# Fitting a nanobody to the strands of MinC

How does a binder grip a surface where greasy side chains sit among serines and charges of both signs? It has to cover the hydrophobic parts while offering partners to the polar groups that lose their water. That is the problem posed by a patch of strands and loops on the probable septum site-determining protein MinC from Peptostreptococcaceae.

The target sequence: MSADNETVELKSHNSNFILNIFTDDYKKAIDNIKQKFEKDSLLKDINVINSINAEYLGITDIQMIKDFLKKELNIDYKEKKIIKKNTKEPKKEILKEKIPKVVKADILEDDNYKTKIIKSPLRSGASVSYDGNILVIGDVNAGAELIASGSIIVLGVLRGFANAGAKGDKNAMVIANKIVATQLRIAEFIAIPPKDDKKSYSGVQMALIKEKEIEIQQIN

The starting nanobody: EVQLLESGGGEVQPGGSLRLSCAASGFTFDGLAMSWYRQAPGKQREWVSVIMSLDYTNYAESVKGRFTISRDNAKNTLYLQMSSLRAEDTAVYYCAKNDEPIFDKSDDAVDYWGQGTLVTVKP

Here is the predicted structure of the unmutated complex.
Amino acid sequence: MSADNETVELKSHNSNFILNIFTDDYKKAIDNIKQKFEKDSLLKDINVINSINAEYLGITDIQMIKDFLKKELNIDYKEKKIIKKNTKEPKKEILKEKIPKVVKADILEDDNYKTKIIKSPLRSGASVSYDGNILVIGDVNAGAELIASGSIIVLGVLRGFANAGAKGDKNAMVIANKIVATQLRIAEFIAIPPKDDKKSYSGVQMALIKEKEIEIQQIN
Amino acid sequence: EVQLLESGGGEVQPGGSLRLSCAASGFTFDGLAMSWYRQAPGKQREWVSVIMSLDYTNYAESVKGRFTISRDNAKNTLYLQMSSLRAEDTAVYYCAKNDEPIFDKSDDAVDYWGQGTLVTVKP
């Protein structure tokens, strides 16, 4: 990947983000901007650029760069002002301040919940309702239903119905290796995840309440 | 030690209503799954309804919108309110306690059965 100190630089000054472009080649500028935002996980929280400095590019090229930022990277251009947070901040929980020295854990303490552990897959037609957390070691098939006052954790593929935070706990989460549930609920919020047409992947997905809707995030 | 005693059955005209009760002893309802099943003459026993923790309830498709399951934990009593009764609802109705932490309507893992109460809906 090209070094950004030779072609494109992103700086922060007084809560303003400044994009400096040192090339006269529009295509080279676009390629370097794209690589910089894709490679550096610390930049994923940036959704606004407040200034573009491009000594060697024309006005038309600068406008196309603004359009590229919005269209391809979902980054608004706002001169001298920071817009309110975009509804497109679905990556915030994963990307919150992945600055190199991030050490403080995001802790959810659950002193009020016991956990029911189910050491088998749940077949279609099975239902579990528990005043606490539910942990399933196995797949949860379509037609199965999980209802918990706390969080729901599935070590496997979640295809059935899942209702976490059933007493109104908005901090409750639904966690699975893959979430393809027929319907998710967390507290009063409802979502229907997209169907997945691929085989299961190793990894973890987490559903949580973010800005008055359920957001599904990929976690390692 | 566990006992389930159903009551409230009887004869009713089509479109009528009945409320079944199941008095339980030897355990408490709180946190458990409790069910109603029924068996029509010459047929296999079938699941009707369940009530679980958090007052989660579910019903067989044939009775949805007509039957309501409920419980009174202080009286240790399970109820089935039946309305808009039809001839095909004629059966012996059984109260059931599952021994599993999981309720599965397609599974016969019932730990204890009541003796049953007959409901007859006249043709």

Every structure and every effect on binding described here comes from computation, not experiment. Numbering is sequential along each chain and follows no antibody scheme. Each mutant is built on and compared with the incumbent, the best design so far. Target residues are marked as MinC's; all others belong to the binder.

## p.Asn58Lys

Q: Asn58, in the CDR2 loop, only grazes MinC's Glu145. What does lysine do here?

A: It is predicted to strengthen binding, and this mutant becomes the incumbent. Lys58 forms a salt bridge with MinC's Glu145 and a hydrogen bond to its Ser127, probably because it offers both extra reach and a complementary charge.

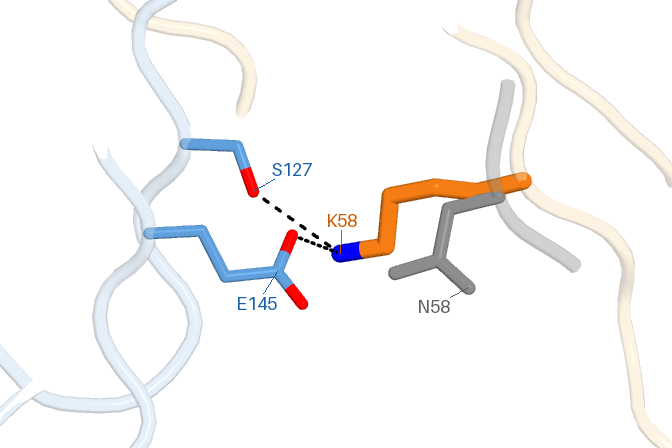
The p.Asn58Lys site, with the old side chain gray, the new one orange, and MinC's Ser127 and Glu145 blue. Throughout, dashed lines are the polar contacts of just the one model drawn; the text counts only contacts that most of the models share.

## p.Phe103Ser

Q: Phe103, in CDR3, makes a backbone-to-backbone hydrogen bond with MinC's Ser127. How does serine compare?

A: Predicted binding weakens, so phenylalanine stays. Ser103 merely brushes MinC's Gly125 and Ala126, and the backbone bond passes to Ile102, which gives up MinC's Val128 to Pro101. The ring may help hold the loop in register.

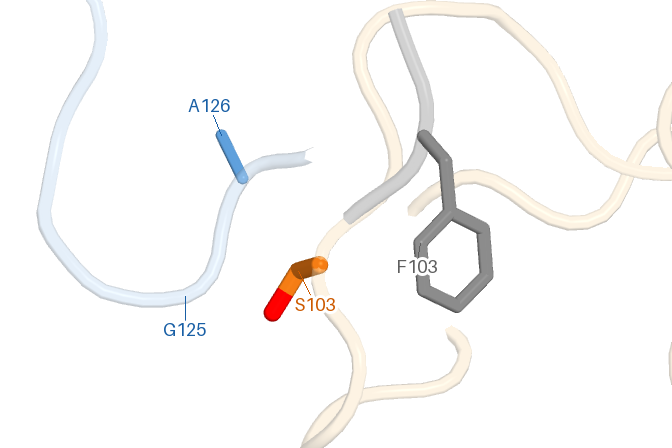
The p.Phe103Ser site near MinC's Gly125 and Ala126, with the old binder overlaid on the new pose.

## p.Met52Phe/p.Ser53Ile/p.Asp104Met

Q: In CDR2, Met52 lies along MinC's Ser127, Val128 and Ser129, and Ser53 makes a backbone hydrogen bond to that last serine. Asp104 in CDR3 skims MinC's Gly125. What happens with larger, hydrophobic replacements?

A: They are predicted to weaken binding greatly and are dropped. No reliable bound structure emerges. Crowding against the strand is plausible, but no single substitution can be blamed.

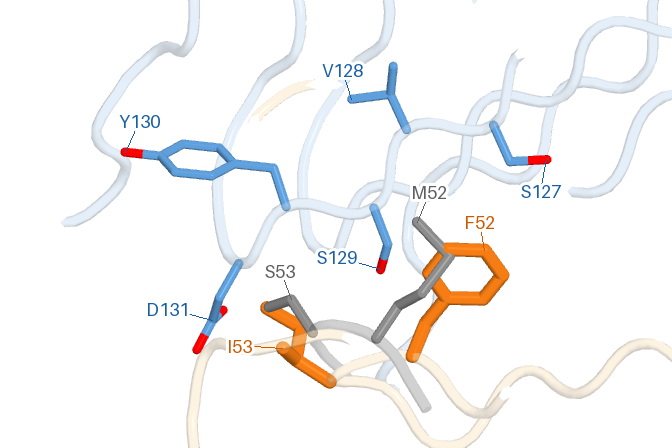
The p.Met52Phe/p.Ser53Ile substitutions beside MinC's Ser127 through Asp131.

## p.Pro101Val

Q: Pro101 in CDR3 rests against MinC's Lys116. What comes of putting valine there?

A: Binding is predicted to strengthen, and valine is carried forward. It keeps that contact and adds MinC's Val128 and Tyr130, suggesting that its branched side chain covers more hydrophobic surface.

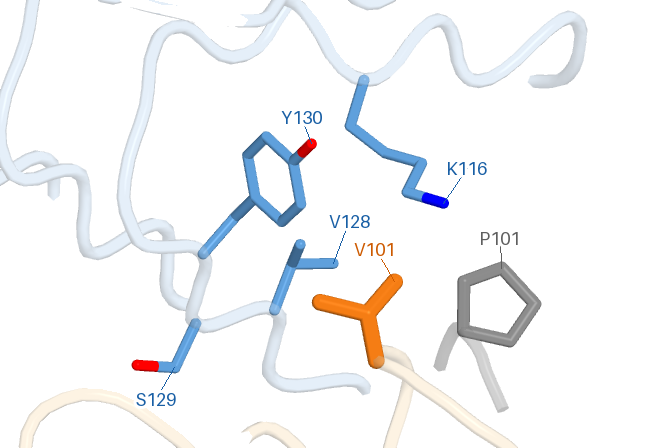
The p.Pro101Val site with MinC's Lys116, Val128 and Tyr130, the old binder overlaid on the new pose.

## p.Phe103Ser alongside Val101

Q: Phe103 still pairs with the backbone of MinC's Ser127. How does serine fare with valine now nearby?

A: Again it is predicted to weaken binding and is discarded. Ser103 only grazes MinC's Arg123 and Gly125. Ile102 and Asp104 gain backbone bonds, but Val101 leaves MinC's Lys116, and Ile102 leaves MinC's Ile118 and Val128. The new bonds apparently cannot repay the lost packing.

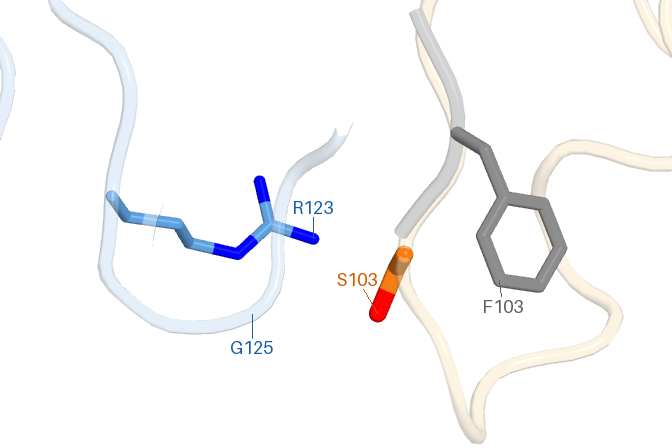
The p.Phe103Ser site near MinC's Arg123 and Gly125, with the old binder overlaid on the new pose.

## p.Leu32Ile/p.Ser53Ala/p.Thr57Ile

Q: Leu32 in CDR1 and Thr57 in CDR2 make no lasting target contact, while Ser53 sits against MinC's Ser129. What do two isoleucines and an alanine change?

A: Together they strengthen predicted binding, giving a new incumbent. Ala53 keeps the packing and backbone hydrogen bond, and neither isoleucine engages MinC consistently. The contacts do not explain the gain.

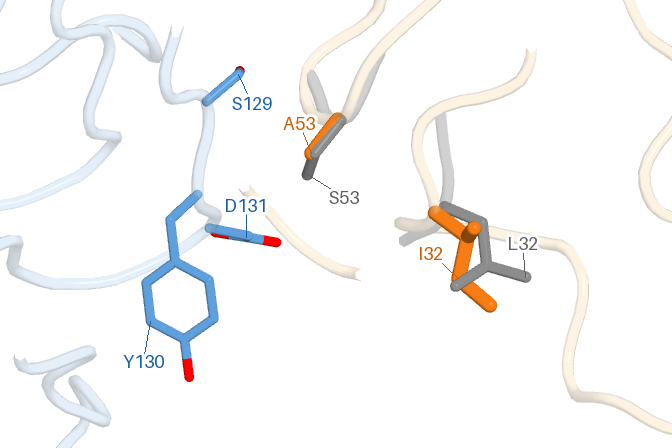
The p.Leu32Ile/p.Ser53Ala substitutions, with MinC's Ser129, Tyr130 and Asp131.

## p.Leu54Tyr/p.Tyr56Asp/p.Ile102Leu

Q: In CDR2, Leu54 nestles among MinC's Tyr130, Asp131, Ile147, Ala148, Ser149 and Lys167, while Tyr56 hydrogen-bonds to MinC's Glu145 and covers its Ile147. Ile102 meets MinC's Ile118 and Val128. What if all three change?

A: Modelled binding weakens sharply, and the incumbent stands. The mutant has no dependable pose. Tyr54 may be too bulky, and Asp56 may repel MinC's Glu145.

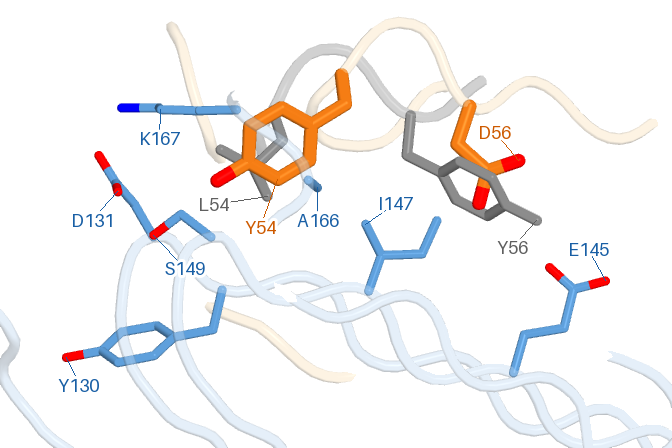
The p.Leu54Tyr/p.Tyr56Asp substitutions, with MinC's Tyr130, Glu145, Ile147 and Lys167.

## p.Tyr56Phe/p.Asp104Leu/p.Ala109Ser

Q: Tyr56 bonds to MinC's Glu145, Asp104 now forms a salt bridge with MinC's Arg123, and Ala109 in CDR3 has no regular partner. How do phenylalanine, leucine and serine compare?

A: The combination is predicted to weaken binding and is set aside. Phe56 contacts MinC's Ser129 and Ile147, and Leu104 meets MinC's Ala126, but both polar links vanish. That loss, with reduced packing by Val101 and Ile102, probably contributes.

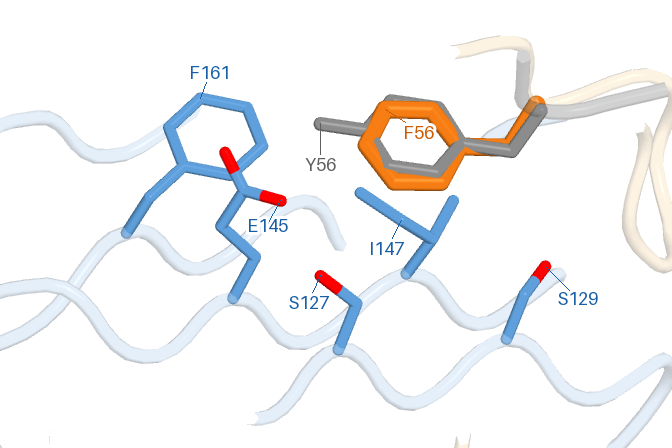
The p.Tyr56Phe site among MinC's Ser129, Glu145 and Ile147.

## p.Tyr56Phe/p.Lys58Asp/p.Phe103Tyr

Q: Tyr56 and Lys58 share MinC's Glu145, while Lys58 and Phe103 both bond to MinC's Ser127. What follows from exchanging the aromatics and reversing the charge?

A: A large predicted weakening follows, so none is kept. The model cannot place the binder with confidence. A likely contributor is that MinC's Glu145 would lose both partners and face another acid.

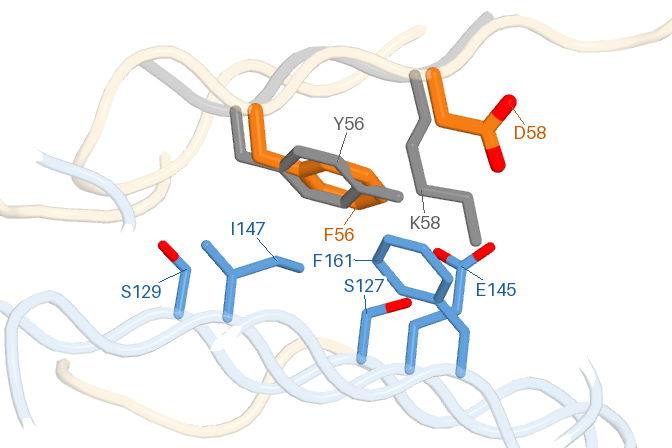
The p.Tyr56Phe/p.Lys58Asp substitutions, with MinC's Ser127, Glu145 and Ile147.

## p.Ala53Gly/p.Tyr56Leu/p.Lys58Leu

Q: Ala53 lies against MinC's Ser129, and Tyr56 and Lys58 engage MinC's Glu145. What about a glycine and two leucines?

A: Binding is expected to be much weaker, and the incumbent remains. Gly53 keeps only the backbone bond, Leu56 touches MinC's Ser129 and Ile147, and Leu58 hardly reaches MinC's Ser127. Glu100 and Val101 lose contacts too. Leaving MinC's Glu145 unpartnered is plausibly part of the cost.

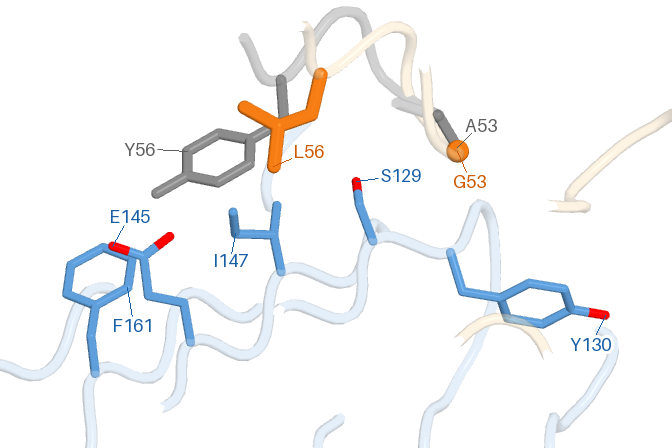
The p.Ala53Gly/p.Tyr56Leu substitutions, with MinC's Ser129, Glu145 and Ile147.

## p.Ala33Val/p.Glu100Asp/p.Ala109Phe

Q: Ala33 in CDR1 and Ala109 lack stable target contacts, while Glu100 in CDR3 forms a salt bridge with MinC's Lys116. What if the alanines grow and the acid shortens?

A: The trio is predicted to strengthen binding and joins the incumbent. Asp100 loses the bridge and only brushes that lysine, Phe109 grazes MinC's Arg123, and Val33 finds no steady partner. These contacts leave the improvement unexplained.

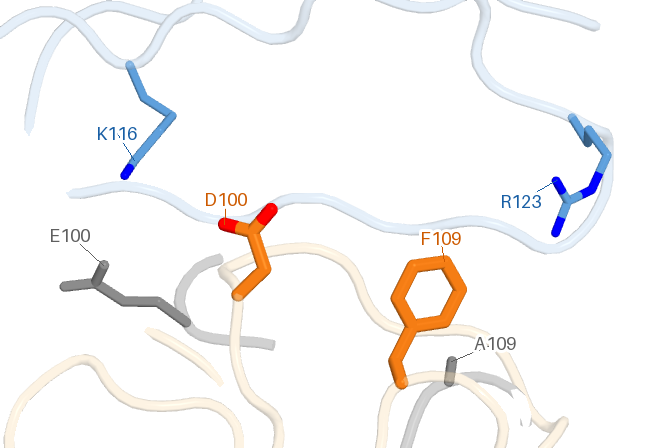
The p.Glu100Asp/p.Ala109Phe substitutions, with MinC's Lys116 and Arg123.

## p.Ala53Tyr/p.Val101Trp/p.Ile102Leu

Q: Ala53 meets MinC's Ser129, Val101 touches MinC's Lys116 and Val128, and Ile102 shares that valine. How do two large aromatics and a leucine fare?

A: They weaken computed binding severely and are not retained. With no trustworthy pose to inspect, crowding by the rings is only a guess.

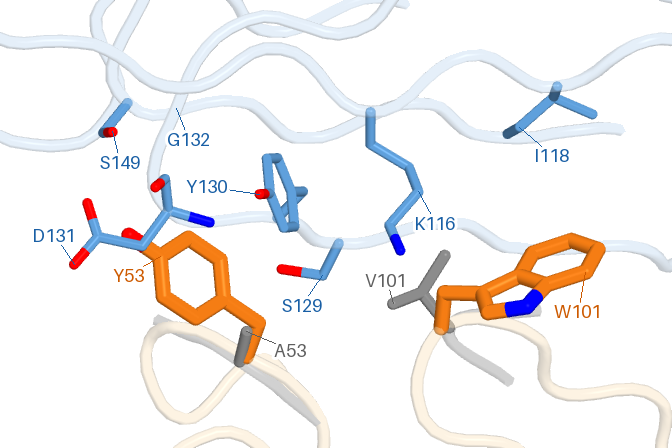
The p.Ala53Tyr/p.Val101Trp substitutions overlaid on the earlier pose, with MinC's Lys116, Ser129 and Tyr130.

## p.Leu54Tyr/p.Asp104Gln/p.Phe109Tyr

Q: Leu54 occupies the pocket by MinC's Tyr130 and Ile147. Asp104 pairs with MinC's Arg123, which Phe109 skims. What do two tyrosines and a neutral amide bring?

A: Predicted binding is far weaker, leaving the incumbent in place. No convincing complex forms in the model. An overfilled pocket and a lost charge pair could each contribute.

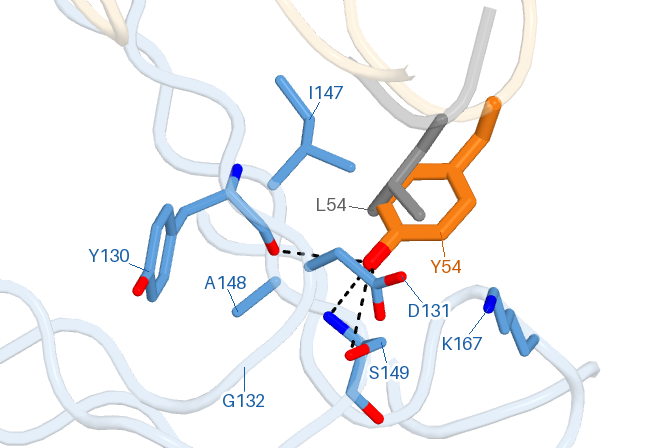
The p.Leu54Tyr site among MinC's Tyr130, Asp131, Ile147 and Lys167.

## p.Val101Lys/p.Ile102Val/p.Phe103Tyr

Q: Val101 and Ile102 cover MinC's Val128, Val101 also meets MinC's Lys116, and Phe103 bonds to MinC's Ser127. What does rewriting this stretch do?

A: It is predicted to weaken binding greatly, so the stretch stays unchanged. Tyr103 keeps the backbone bond and Val102 reaches MinC's Ile118, Leu122, Ala126 and Val128, but Lys101 makes only glancing contacts. A positive charge beside MinC's Lys116 may be the difficulty, though it is not tested alone.

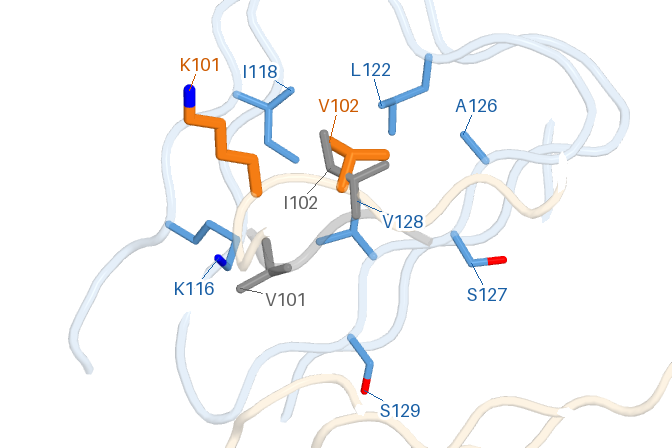
The p.Val101Lys/p.Ile102Val substitutions, with MinC's Lys116, Ile118, Leu122 and Val128.

## p.Ile102Trp

Q: Ile102 leans on MinC's Val128. What is the effect of tryptophan?

A: Modelled binding weakens, and isoleucine stays. Trp102 adds MinC's Ile118, Leu122 and Ala126, so the contacts alone do not explain the loss. Accommodating the ring might strain the loop.

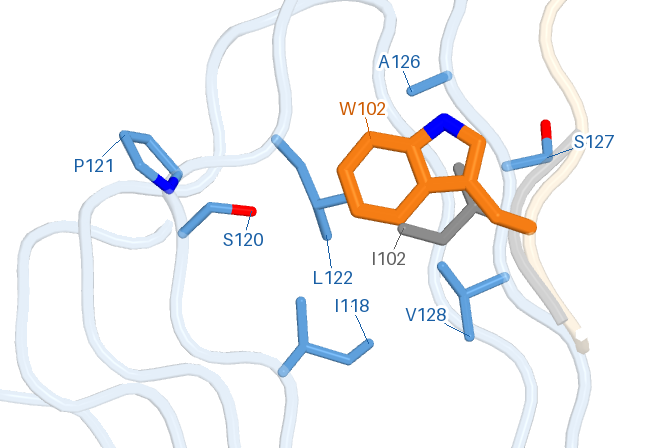
The p.Ile102Trp site with MinC's Ile118, Leu122, Ala126 and Val128.

## p.Leu54Phe

Q: Leu54 sits in the pocket lined by MinC's Tyr130, Ile147 and their neighbours. How does phenylalanine compare?

A: This substitution alone is predicted to weaken binding sharply and is rejected. Phe54 touches the same residues, while Tyr56 loses its packing against MinC's Glu145. A rigid ring probably fits poorly, which would agree with both Tyr54 mutants.

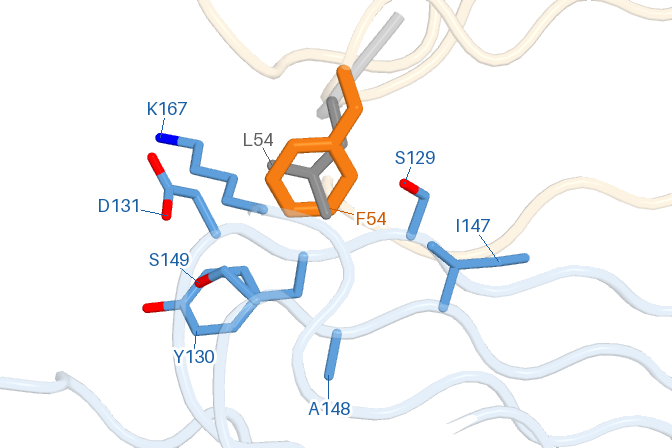
The p.Leu54Phe site among MinC's Tyr130, Ile147, Ser149 and Lys167.

## What MinC wants from a binder

The best design carries p.Leu32Ile/p.Ala33Val/p.Ser53Ala/p.Thr57Ile/p.Asn58Lys/p.Glu100Asp/p.Pro101Val/p.Ala109Phe. It is predicted to bind far more strongly than the start, through a confidently modelled interface.

Its sequence: EVQLLESGGGEVQPGGSLRLSCAASGFTFDGIVMSWYRQAPGKQREWVSVIMALDYIKYAESVKGRFTISRDNAKNTLYLQMSSLRAEDTAVYYCAKNDDVIFDKSDDFVDYWGQGTLVTVKP

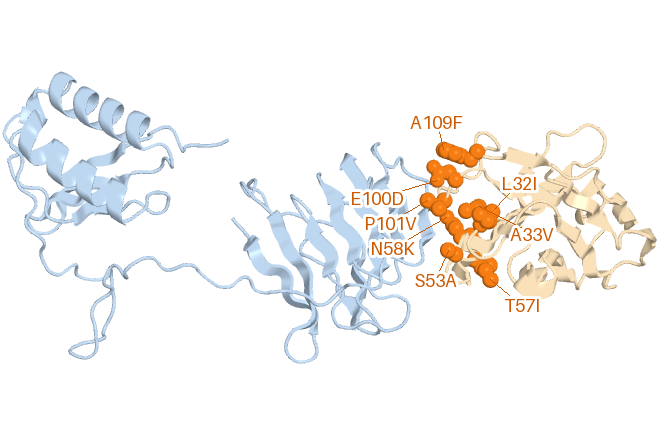
The final complex, with MinC pale blue, the binder pale orange, and side chains that differ from the start as orange spheres.

In CDR2, the predictions favor leucine in the pocket at 54, with Tyr56 and Lys58 offering a hydroxyl and a positive charge to MinC's Glu145. Met52 and a small residue at 53 lie along MinC's strand at Ser129, though neither position is varied alone.

In CDR3, they favor moderate, branched hydrophobics at 101 and 102 over MinC's Val128, and phenylalanine at 103, whose backbone pairs with MinC's Ser127. Asp104 supplies an acid for MinC's Arg123, but its separate value is untested.

They disfavor aromatics at 54, tryptophan at 102, serine at 103, and combinations that put bulk at 53 or strip MinC's Glu145 of its partners. Matching shape and charge appears to matter more here than touching more residues.